Changing a minibinder against a plasmid stabilisation protein

The target is a plasmid stabilisation protein.

Target sequence: MTYEVIITPEAEQQIINLHRYITEKAGNVIADNYANALLDYLDGFSTFPHRGNKRDDIRQGMRVTHFRHRTIIAFAVDSRKVFIVGIYHGGQSYETDFL

Starting binder sequence: DALARLLERVESDSPGKIVRIRLAIYIIRQGSSGMDRDELIDFIRRLIAVVERAAEKNPDNPEYRENVAELREQLAEAQ

The predicted pose of the binder on its target:
């Protein structure tokens, strides 16, 4: 069984912003590799969607997991879909986005 | 390389097509791809074809046509 992975417009923009941030801090090659790796990791939710920890305390149905320690992925699983709703990096607070 | 990986995923209809297309455009605009002029022209033409097909399949999403327009600007600059 596979799930449809849907990246919200907000999460898409966060990925673009993350790529720009890493470019500024570590250069193009590192940023390009990181962004590609992150996107490929998100593809993996199609087969392993129930990762990370439930965070119903922040928003009903929300889950959170980490990618390479510095990136937090906020997502929800509903029916046969995974909604990637937020991408946060470097200690950014995600909780205020859902209050 | 990074551009080839992005295109492969867009061609295979992977999730996040729009963000992958936007990243590809950004890399092309920065001039950081490592491709020579002929390689870049060929790559941009291939990407345009893929994005045009996506626009046809998703007529309610104007971003694909906007992305095609940006890519056509980059193609003109490369030629």
């Amino acid at each position: 069984m596979t799930y449809e992975v849907i990246i919200t417009p907000e999460a898409e923009q966060q990925i673009i912003n993350l790529h720009r941030y890493i470019t500024e801090k570590a250069g193009n090659v590192i940023a390009d590799n990181y962004a590609n790796a992150l996107l490929d990791y998100l593809d993996g939710f199609s087969t392993f969607p129930h990762r990370g920890n439930k965070r119903d305390d922040i928003r009903q149905g929300m889950r959170v997991t980490h990618f390479r320690h510095r990136t937090i992925i906020a997502f929800a699983v509903d029916s046969r879909k995974v909604f990637i709703v937020g991408i946060y990096h470097g200690g950014q607070s995600y909780e205020t986005d859902f209050l | 390389d990074a551009l080839a990986r992005l295109l492969e995923r867009v061609e295979s209809d992977s999730p996040g097509k729009i963000v992958r297309i936007r990243l590809a455009i950004y890399i092309i605009r920065q001039g950081s791809s490592g491709m020579d002029r002929d390689e870049l022209i060929d790559f941009i033409r291939r990407l345009i074809a893929v994005v045009e097909r996506a626009a046809e399949k998703n007529p309610d999403n104007p971003e694909y046509r906007e992305n095609v327009a940006e890519l056509r600007e980059q193609l003109a600059e490369a030629q």

All structures and binding outcomes here are computed predictions, and none comes from a laboratory measurement.

Problem 1. The starting binder is the first parent sequence, meaning the best design so far. What happens when it receives S32A, in a loop, and V50A, in helix 3?

Solution. Predicted binding is about the same, so the parent sequence stays. Binder S32 rests against target N28, whereas alanine, lacking the hydroxyl, only grazes it. Binder position 50 has no steady contact with the target as either valine or alanine.

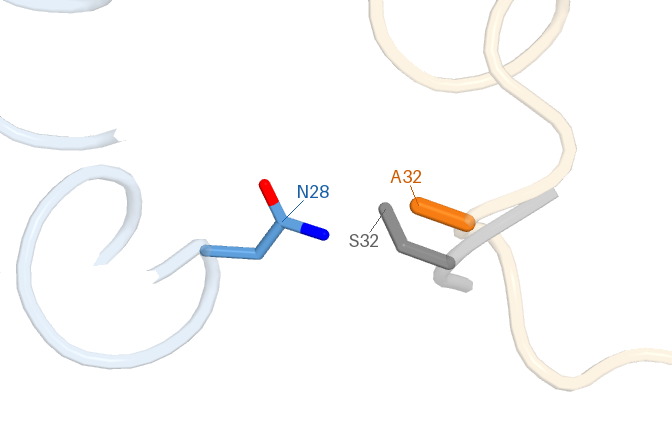
Binder change S32A beside target N28, with the old side chain in gray, the new one in orange and the target in blue. In every panel, a dashed line is a polar contact in that particular model; some don't hold up in repeat predictions, and the text doesn't count them.

Problem 2. How does the binder fare with R5S in helix 1 and S14N in a loop?

Solution. There is a large predicted loss, and both changes are dropped. Binder R5 lies against target N36 and forms a salt bridge with target D40. Serine, short and uncharged, loses the bridge and hardly reaches N36. Binder position 14 only brushes target D43 before and after. R5S therefore seems the likelier cause, although it is not tested alone and several other contacts rearrange.

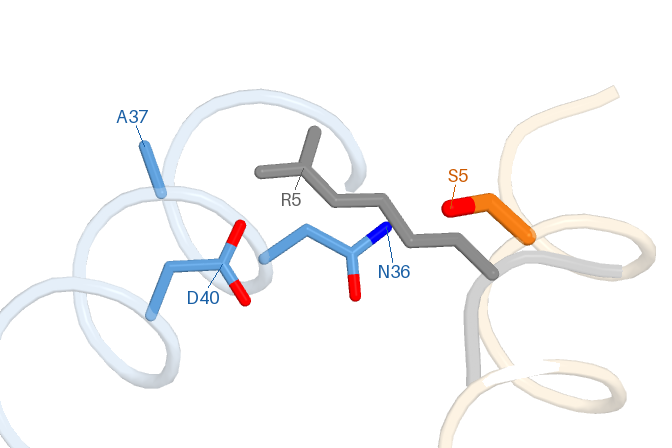
Binder change R5S with target N36, A37 and D40.

Problem 3. What does K17A, in binder helix 2, do on its own?

Solution. Predicted binding is weaker, and the lysine stays. Neither side chain has a steady target contact, so the effect is presumably indirect. Binder L6, I18 and V19 lose their packing against target N36, E12 and I16 respectively, and new contacts from binder G16, V19 and R22 apparently do not compensate.

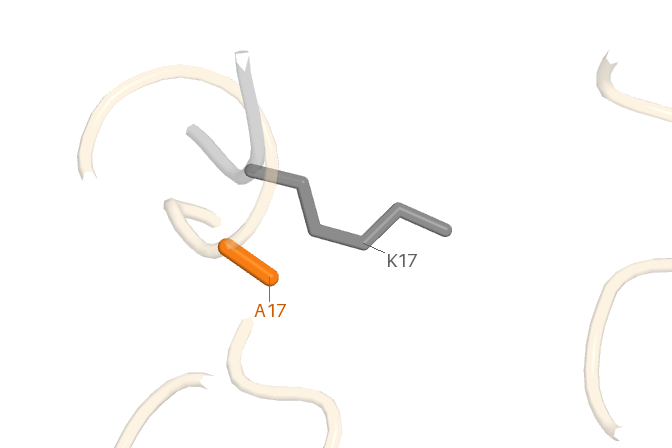
Binder change K17A, with no target residue near enough to draw.

Problem 4. Two loop glycines of the binder are replaced, by G16S and G34D. What is the result?

Solution. This step brings a predicted gain and becomes the parent sequence. Binder G16 only skims target I7, but S16 hydrogen bonds to target D43 through both its backbone and its side chain. A small hydroxyl donor is a natural partner for that carboxylate. Nearby, binder V19 trades target I16 for I7, and binder R20 gains a hydrogen bond to the backbone of target L39. Binder D34 makes no steady contact, so the serine is the more plausible source of the gain, though the pair is not separated.

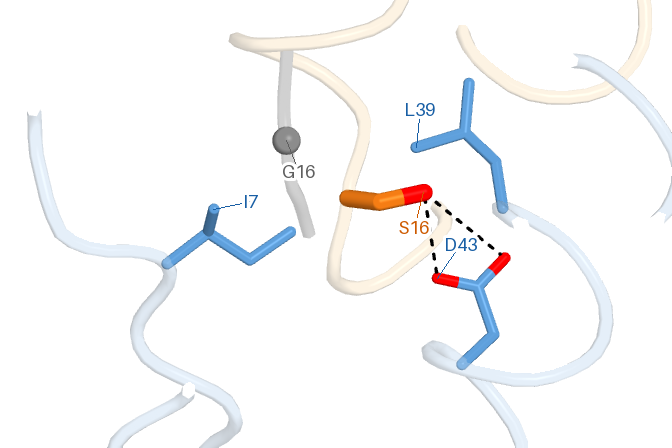
Binder change G16S with target I7, L39 and D43.

Problem 5. What follows from making R20W and Y26Q together in binder helix 2?

Solution. Predicted binding is much weaker, and neither is kept. Binder R20 forms salt bridges with target D40 and D43 and a hydrogen bond to the backbone of target L39. Tryptophan packs against target N36 and L39 but offers the aspartates no charge. Binder Q26 replaces the tyrosine's packing on target I16 with hydrogen bonds to that residue's backbone and to target H19 and R20. The lost salt bridges, along with helix 1 loosening from target N36, probably outweigh these new bonds.

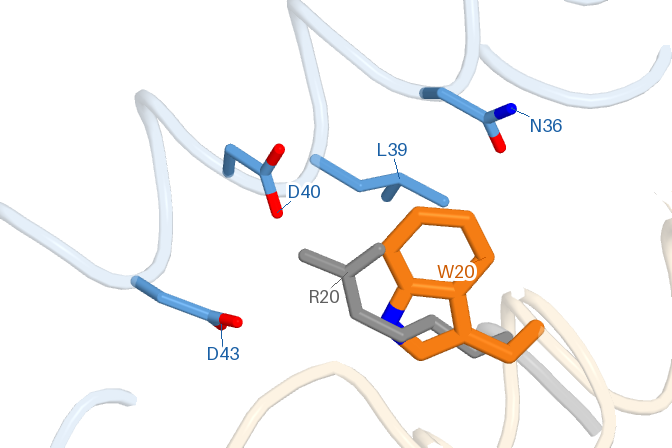
Binder change R20W with target N36, L39, D40 and D43.

Problem 6. Suppose the binder takes R9P in helix 1 and I27Q in helix 2. How does it compare?

Solution. The predicted loss is large, so the parent sequence stands. Proline removes the salt bridge from binder R9 to target D40 and, having no backbone amide hydrogen, may also distort the helix. In keeping with that, binder A2 loses its hydrogen bond to target N36, and binder R5 its bridge to D40. Binder Q27 still leans on target H19, as the isoleucine does, and its share of the loss is unknown.

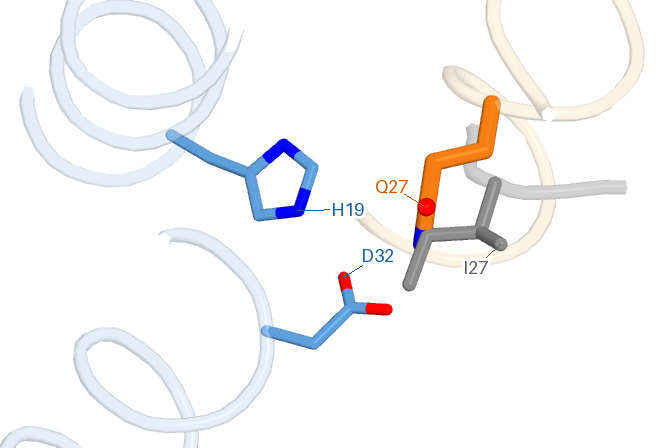
Binder change I27Q with target H19 and D32.

Problem 7. What is the effect of L6M in binder helix 1?

Solution. Predicted binding is stronger, and L6M joins G16S and G34D in the parent sequence. Leucine and methionine both pack against target N36. The longer, more flexible methionine may settle better on that surface, but the contacts themselves do not explain the gain.

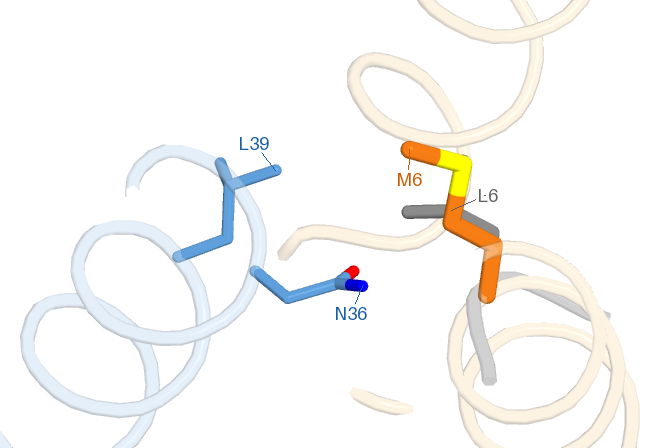
Binder change L6M with target N36 and L39.

Problem 8. How do A4Q in helix 1 and E63D in helix 4 affect the binder?

Solution. Together they give a predicted loss and are set aside. Neither position holds a steady target contact before or after, so the interface offers no explanation. One possibility is that aspartate, which suits helices less well than glutamate, unsettles the binder's own fold.

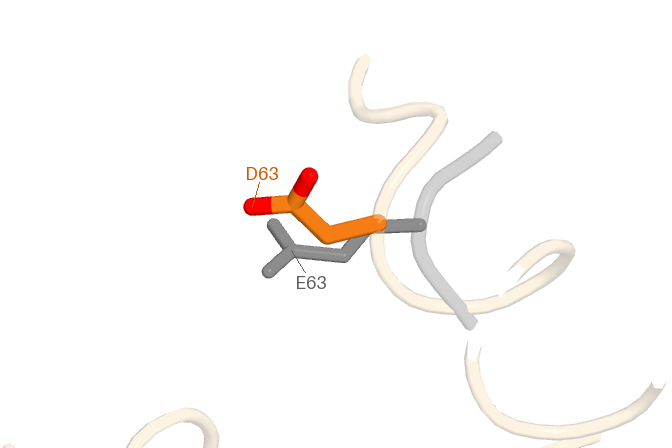
Binder change E63D, with no target residue close enough to show.

Problem 9. Two binder arginines are exchanged, by R9F in helix 1 and R20E in helix 2. What happens?

Solution. Predicted binding is far weaker, and both arginines stay. In the parent sequence, binder R9 pairs with target D40, and binder R20 with target D40 and D43. Without them the binder adopts a different pose, in which F9 lies against target I16 and E20 has no steady partner. The likely reason is that the acidic patch loses two attracting charges and would face a repelling one in the old pose.

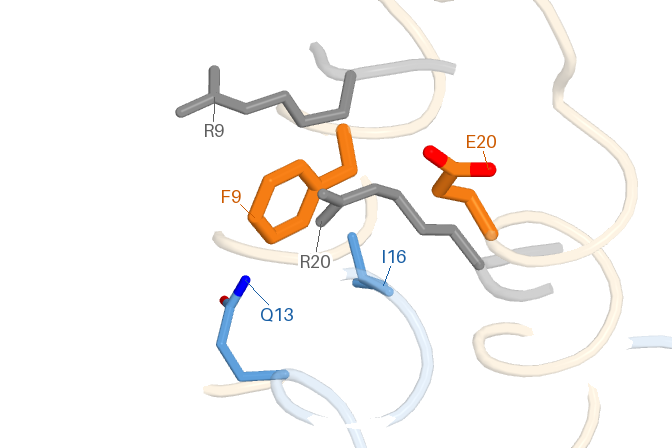
Binder changes R20E and R9F, with the old binder laid onto the new pose and target Q13 and I16 drawn.

Problem 10. What comes of reversing a charge in binder helix 4 with E70K?

Solution. The outcome is a predicted loss, and the change is discarded. Neither residue is in steady contact with the target. Binder R22 does gain a salt bridge with target E12, which leaves the loss unexplained and shows that an added contact need not mean a better design.

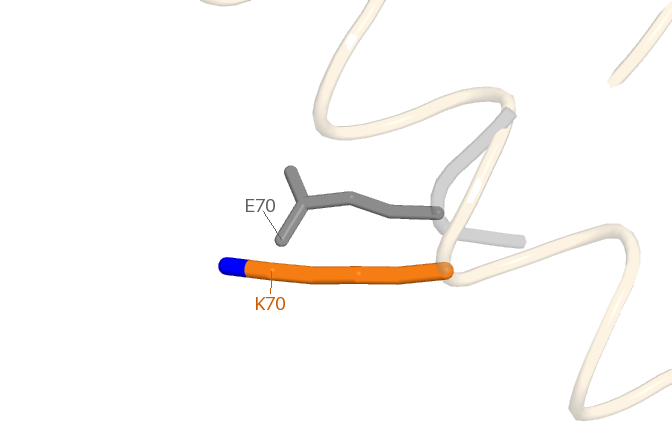
Binder change E70K, with no target residue within drawing range.

Problem 11. How does the binder respond to I27H in helix 2?

Solution. Predicted binding becomes much weaker, so the isoleucine remains. Binder I27 sits against target H19, whereas histidine contacts target N28 and D32 and hydrogen bonds to the latter. Contacts shift along the helix, with binder V19 leaving target I7 and binder Y26 leaving target I16, while binder I18 and R22 find new partners. The polar ring may draw helix 2 into a less favorable position.

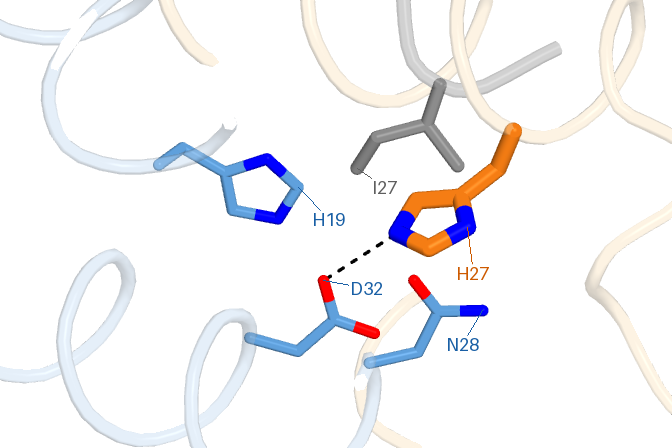
Binder change I27H with target H19, N28 and D32.

Problem 12. What does L23P, within binder helix 2, do?

Solution. It causes a large predicted loss and is rejected. Binder L23 packs against target H19, but with proline the binder cannot be placed on the target with confidence, so there are no new contacts to interpret. Proline probably disrupts the helix that supplies much of the interface.

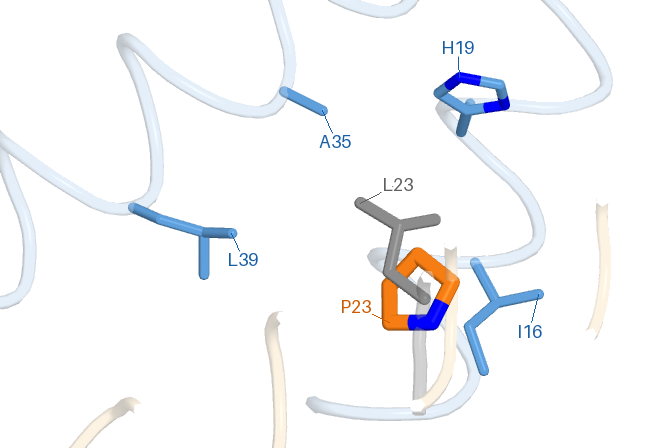
Binder change L23P with target I16, H19, A35 and L39.

Problem 13. Q30E adds a negative charge to binder helix 2. What is the outcome?

Solution. Predicted binding is essentially unchanged, and the parent sequence is retained. Neither glutamine nor the similarly sized glutamate engages the target steadily, so the charge seems to have little to act on.

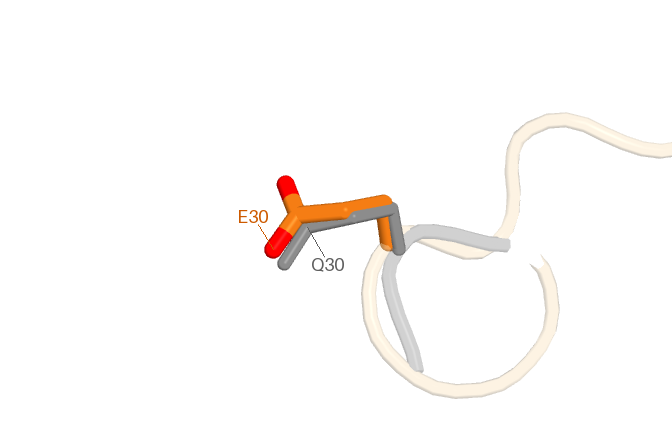
Binder change Q30E, with no target residue near enough to appear.

Problem 14. What happens with I18L, also in binder helix 2?

Solution. There is no clear predicted gain or loss, and the change is not adopted. In this parent sequence binder I18 has no lasting target contact, and leucine makes none either. Exchanging similar hydrophobic side chains appears to be tolerated here.

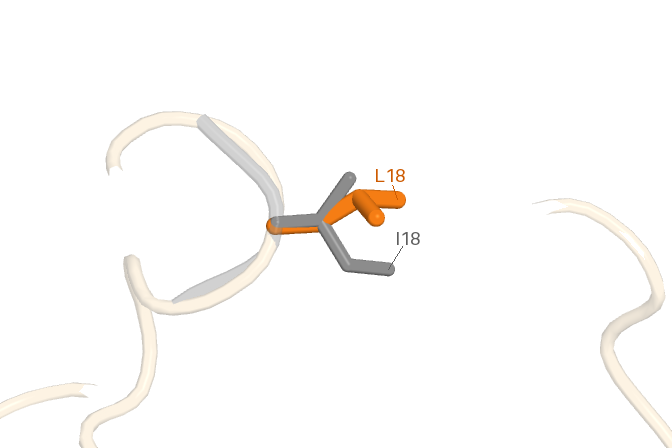
Binder change I18L, with no target residue close enough to draw.

Problem 15. How does the binder fare when helix 2 carries R20I and R22W?

Solution. A large predicted loss rules out the pair. Binder R20 bridges to target D40 and D43, hydrogen bonds to target N36 and lies along target L39, while binder R22 rests on target E12. The variant has no reliable modelled placement. Hydrophobic replacements plausibly suit these acidic surroundings poorly. Every step that replaces binder R20 gives a large predicted loss, though always with a second change present.

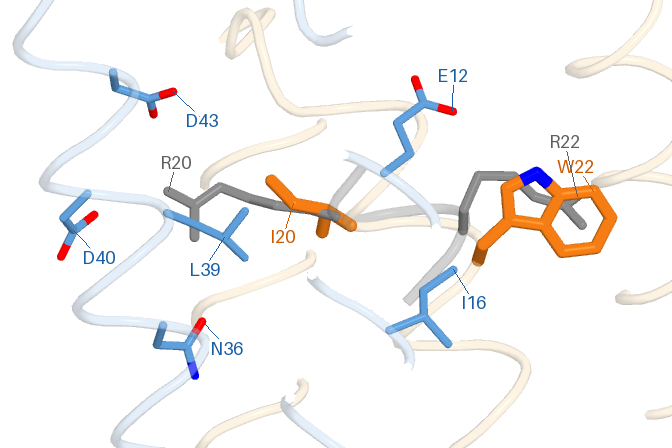
Binder changes R20I and R22W with target E12, I16, N36, L39, D40 and D43.

Problem 16. What results from the binder loop changes S14V and D34N?

Solution. Predicted binding stays about level, and neither change is carried forward. Valine packs against target D43, which binder S14 only brushes, while binder R20 loses its hydrogen bond to target N36. Binder position 34 just grazes target N28 and V29, with or without its charge. These differences may be minor or may cancel.

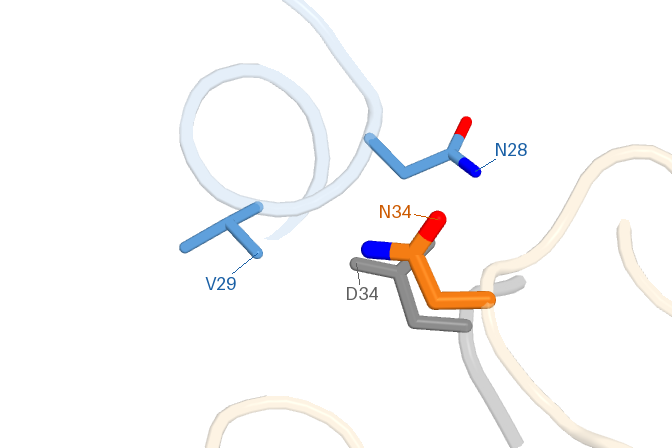
Binder change D34N with target N28 and V29.

Problem 17. What does A4Q in binder helix 1 do when made alone?

Solution. It leaves predicted binding much as it is, so the alanine stays. Neither side chain has a steady target contact. This suggests that the predicted loss in step 8 comes from E63D, alone or in combination with A4Q.

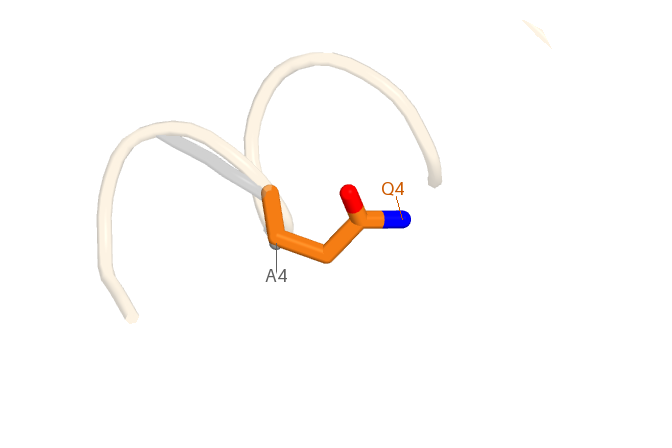
Binder change A4Q, with no target residue near enough to show.

Problem 18. Binder helix 1 receives R5L and R9E. How does the design compare?

Solution. Predicted binding is weaker, and both changes are dropped. Leucine scarcely reaches target N36, where binder R5 packs. Binder E9 replaces a salt bridge to target D40 with a negative charge close to target D40 and D43, and binder R20 loses its hydrogen bond to N36. Repulsion is a likely contributor, though it cannot be separated from the lost packing.

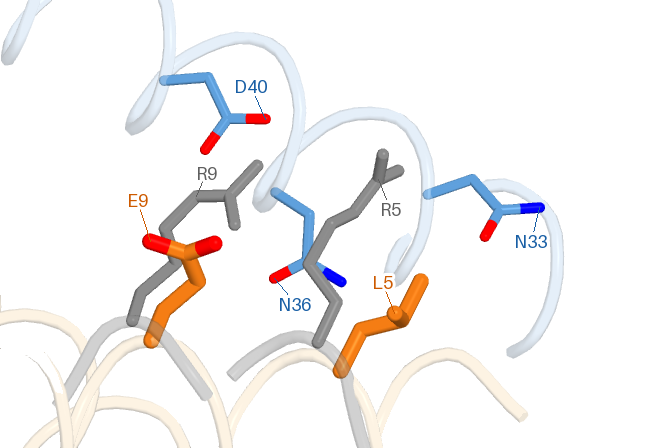
Binder changes R5L and R9E with target N33, N36 and D40.

Problem 19. What is the effect of D38E in binder helix 3?

Solution. The prediction is about equal to that for the parent sequence, which is kept. The side chain grows by one carbon with the same charge, and neither version has a steady hold on the target.

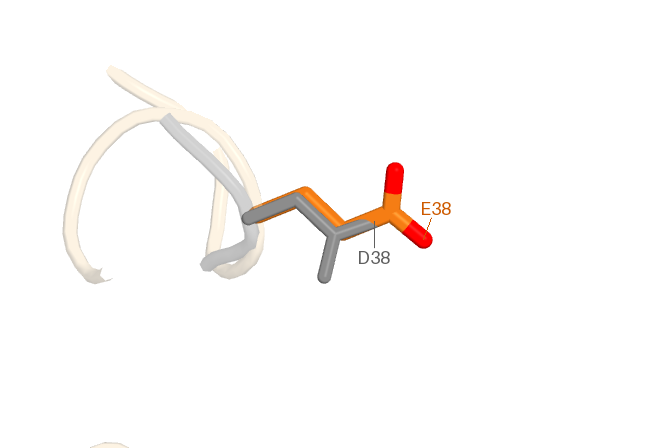
Binder change D38E, with no target residue close enough to appear.

The best design overall carries L6M, G16S and G34D. Its predicted binding is stronger than that of the starting binder, and its interface is modelled with confidence.

Final binder sequence: DALARMLERVESDSPSKIVRIRLAIYIIRQGSSDMDRDELIDFIRRLIAVVERAAEKNPDNPEYRENVAELREQLAEAQ

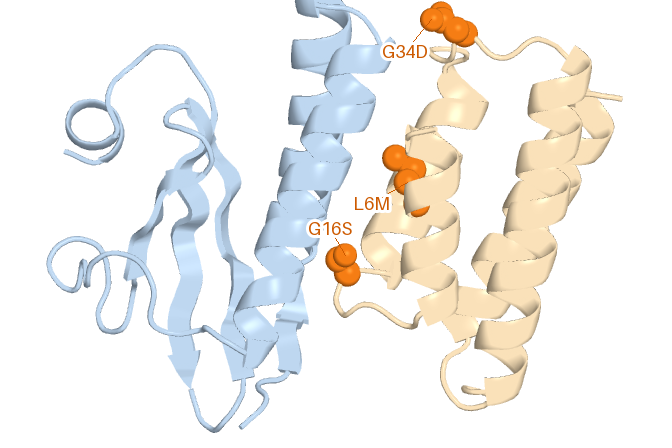
The whole final complex, with the target in pale blue, the binder in pale orange and the side chains that differ from the start as orange spheres.

The predictions favor a binder that meets target D40 and D43 with positive charge and hydrogen bond donors. Binder R20 is central, pairing with both aspartates while contacting target N36 and L39, and binder R9 also pairs with D40. Serine at binder position 16 adds hydrogen bonds to D43, next to binder P15, which packs against target V5 and D43. Support for these arginines and the serine comes from paired changes, so their individual contributions are inferred.

Around this charged center, the predictions favor side chains that pack closely. In binder helix 1, A2, R5 and M6 gather at target N36, with methionine preferred to leucine at position 6. Binder helix 2 presents a largely hydrophobic face, with V19 against target I7, E12 and L39, Y26 against target I16, and L23 and I27 against target H19.

The predictions argue against acidic or hydrophobic replacements for binder R9 and R20, proline within the two contacting helices, and histidine at binder position 27. Positions away from the target are often tolerant, but the predicted losses with binder changes K17A and E70K show that they too need care.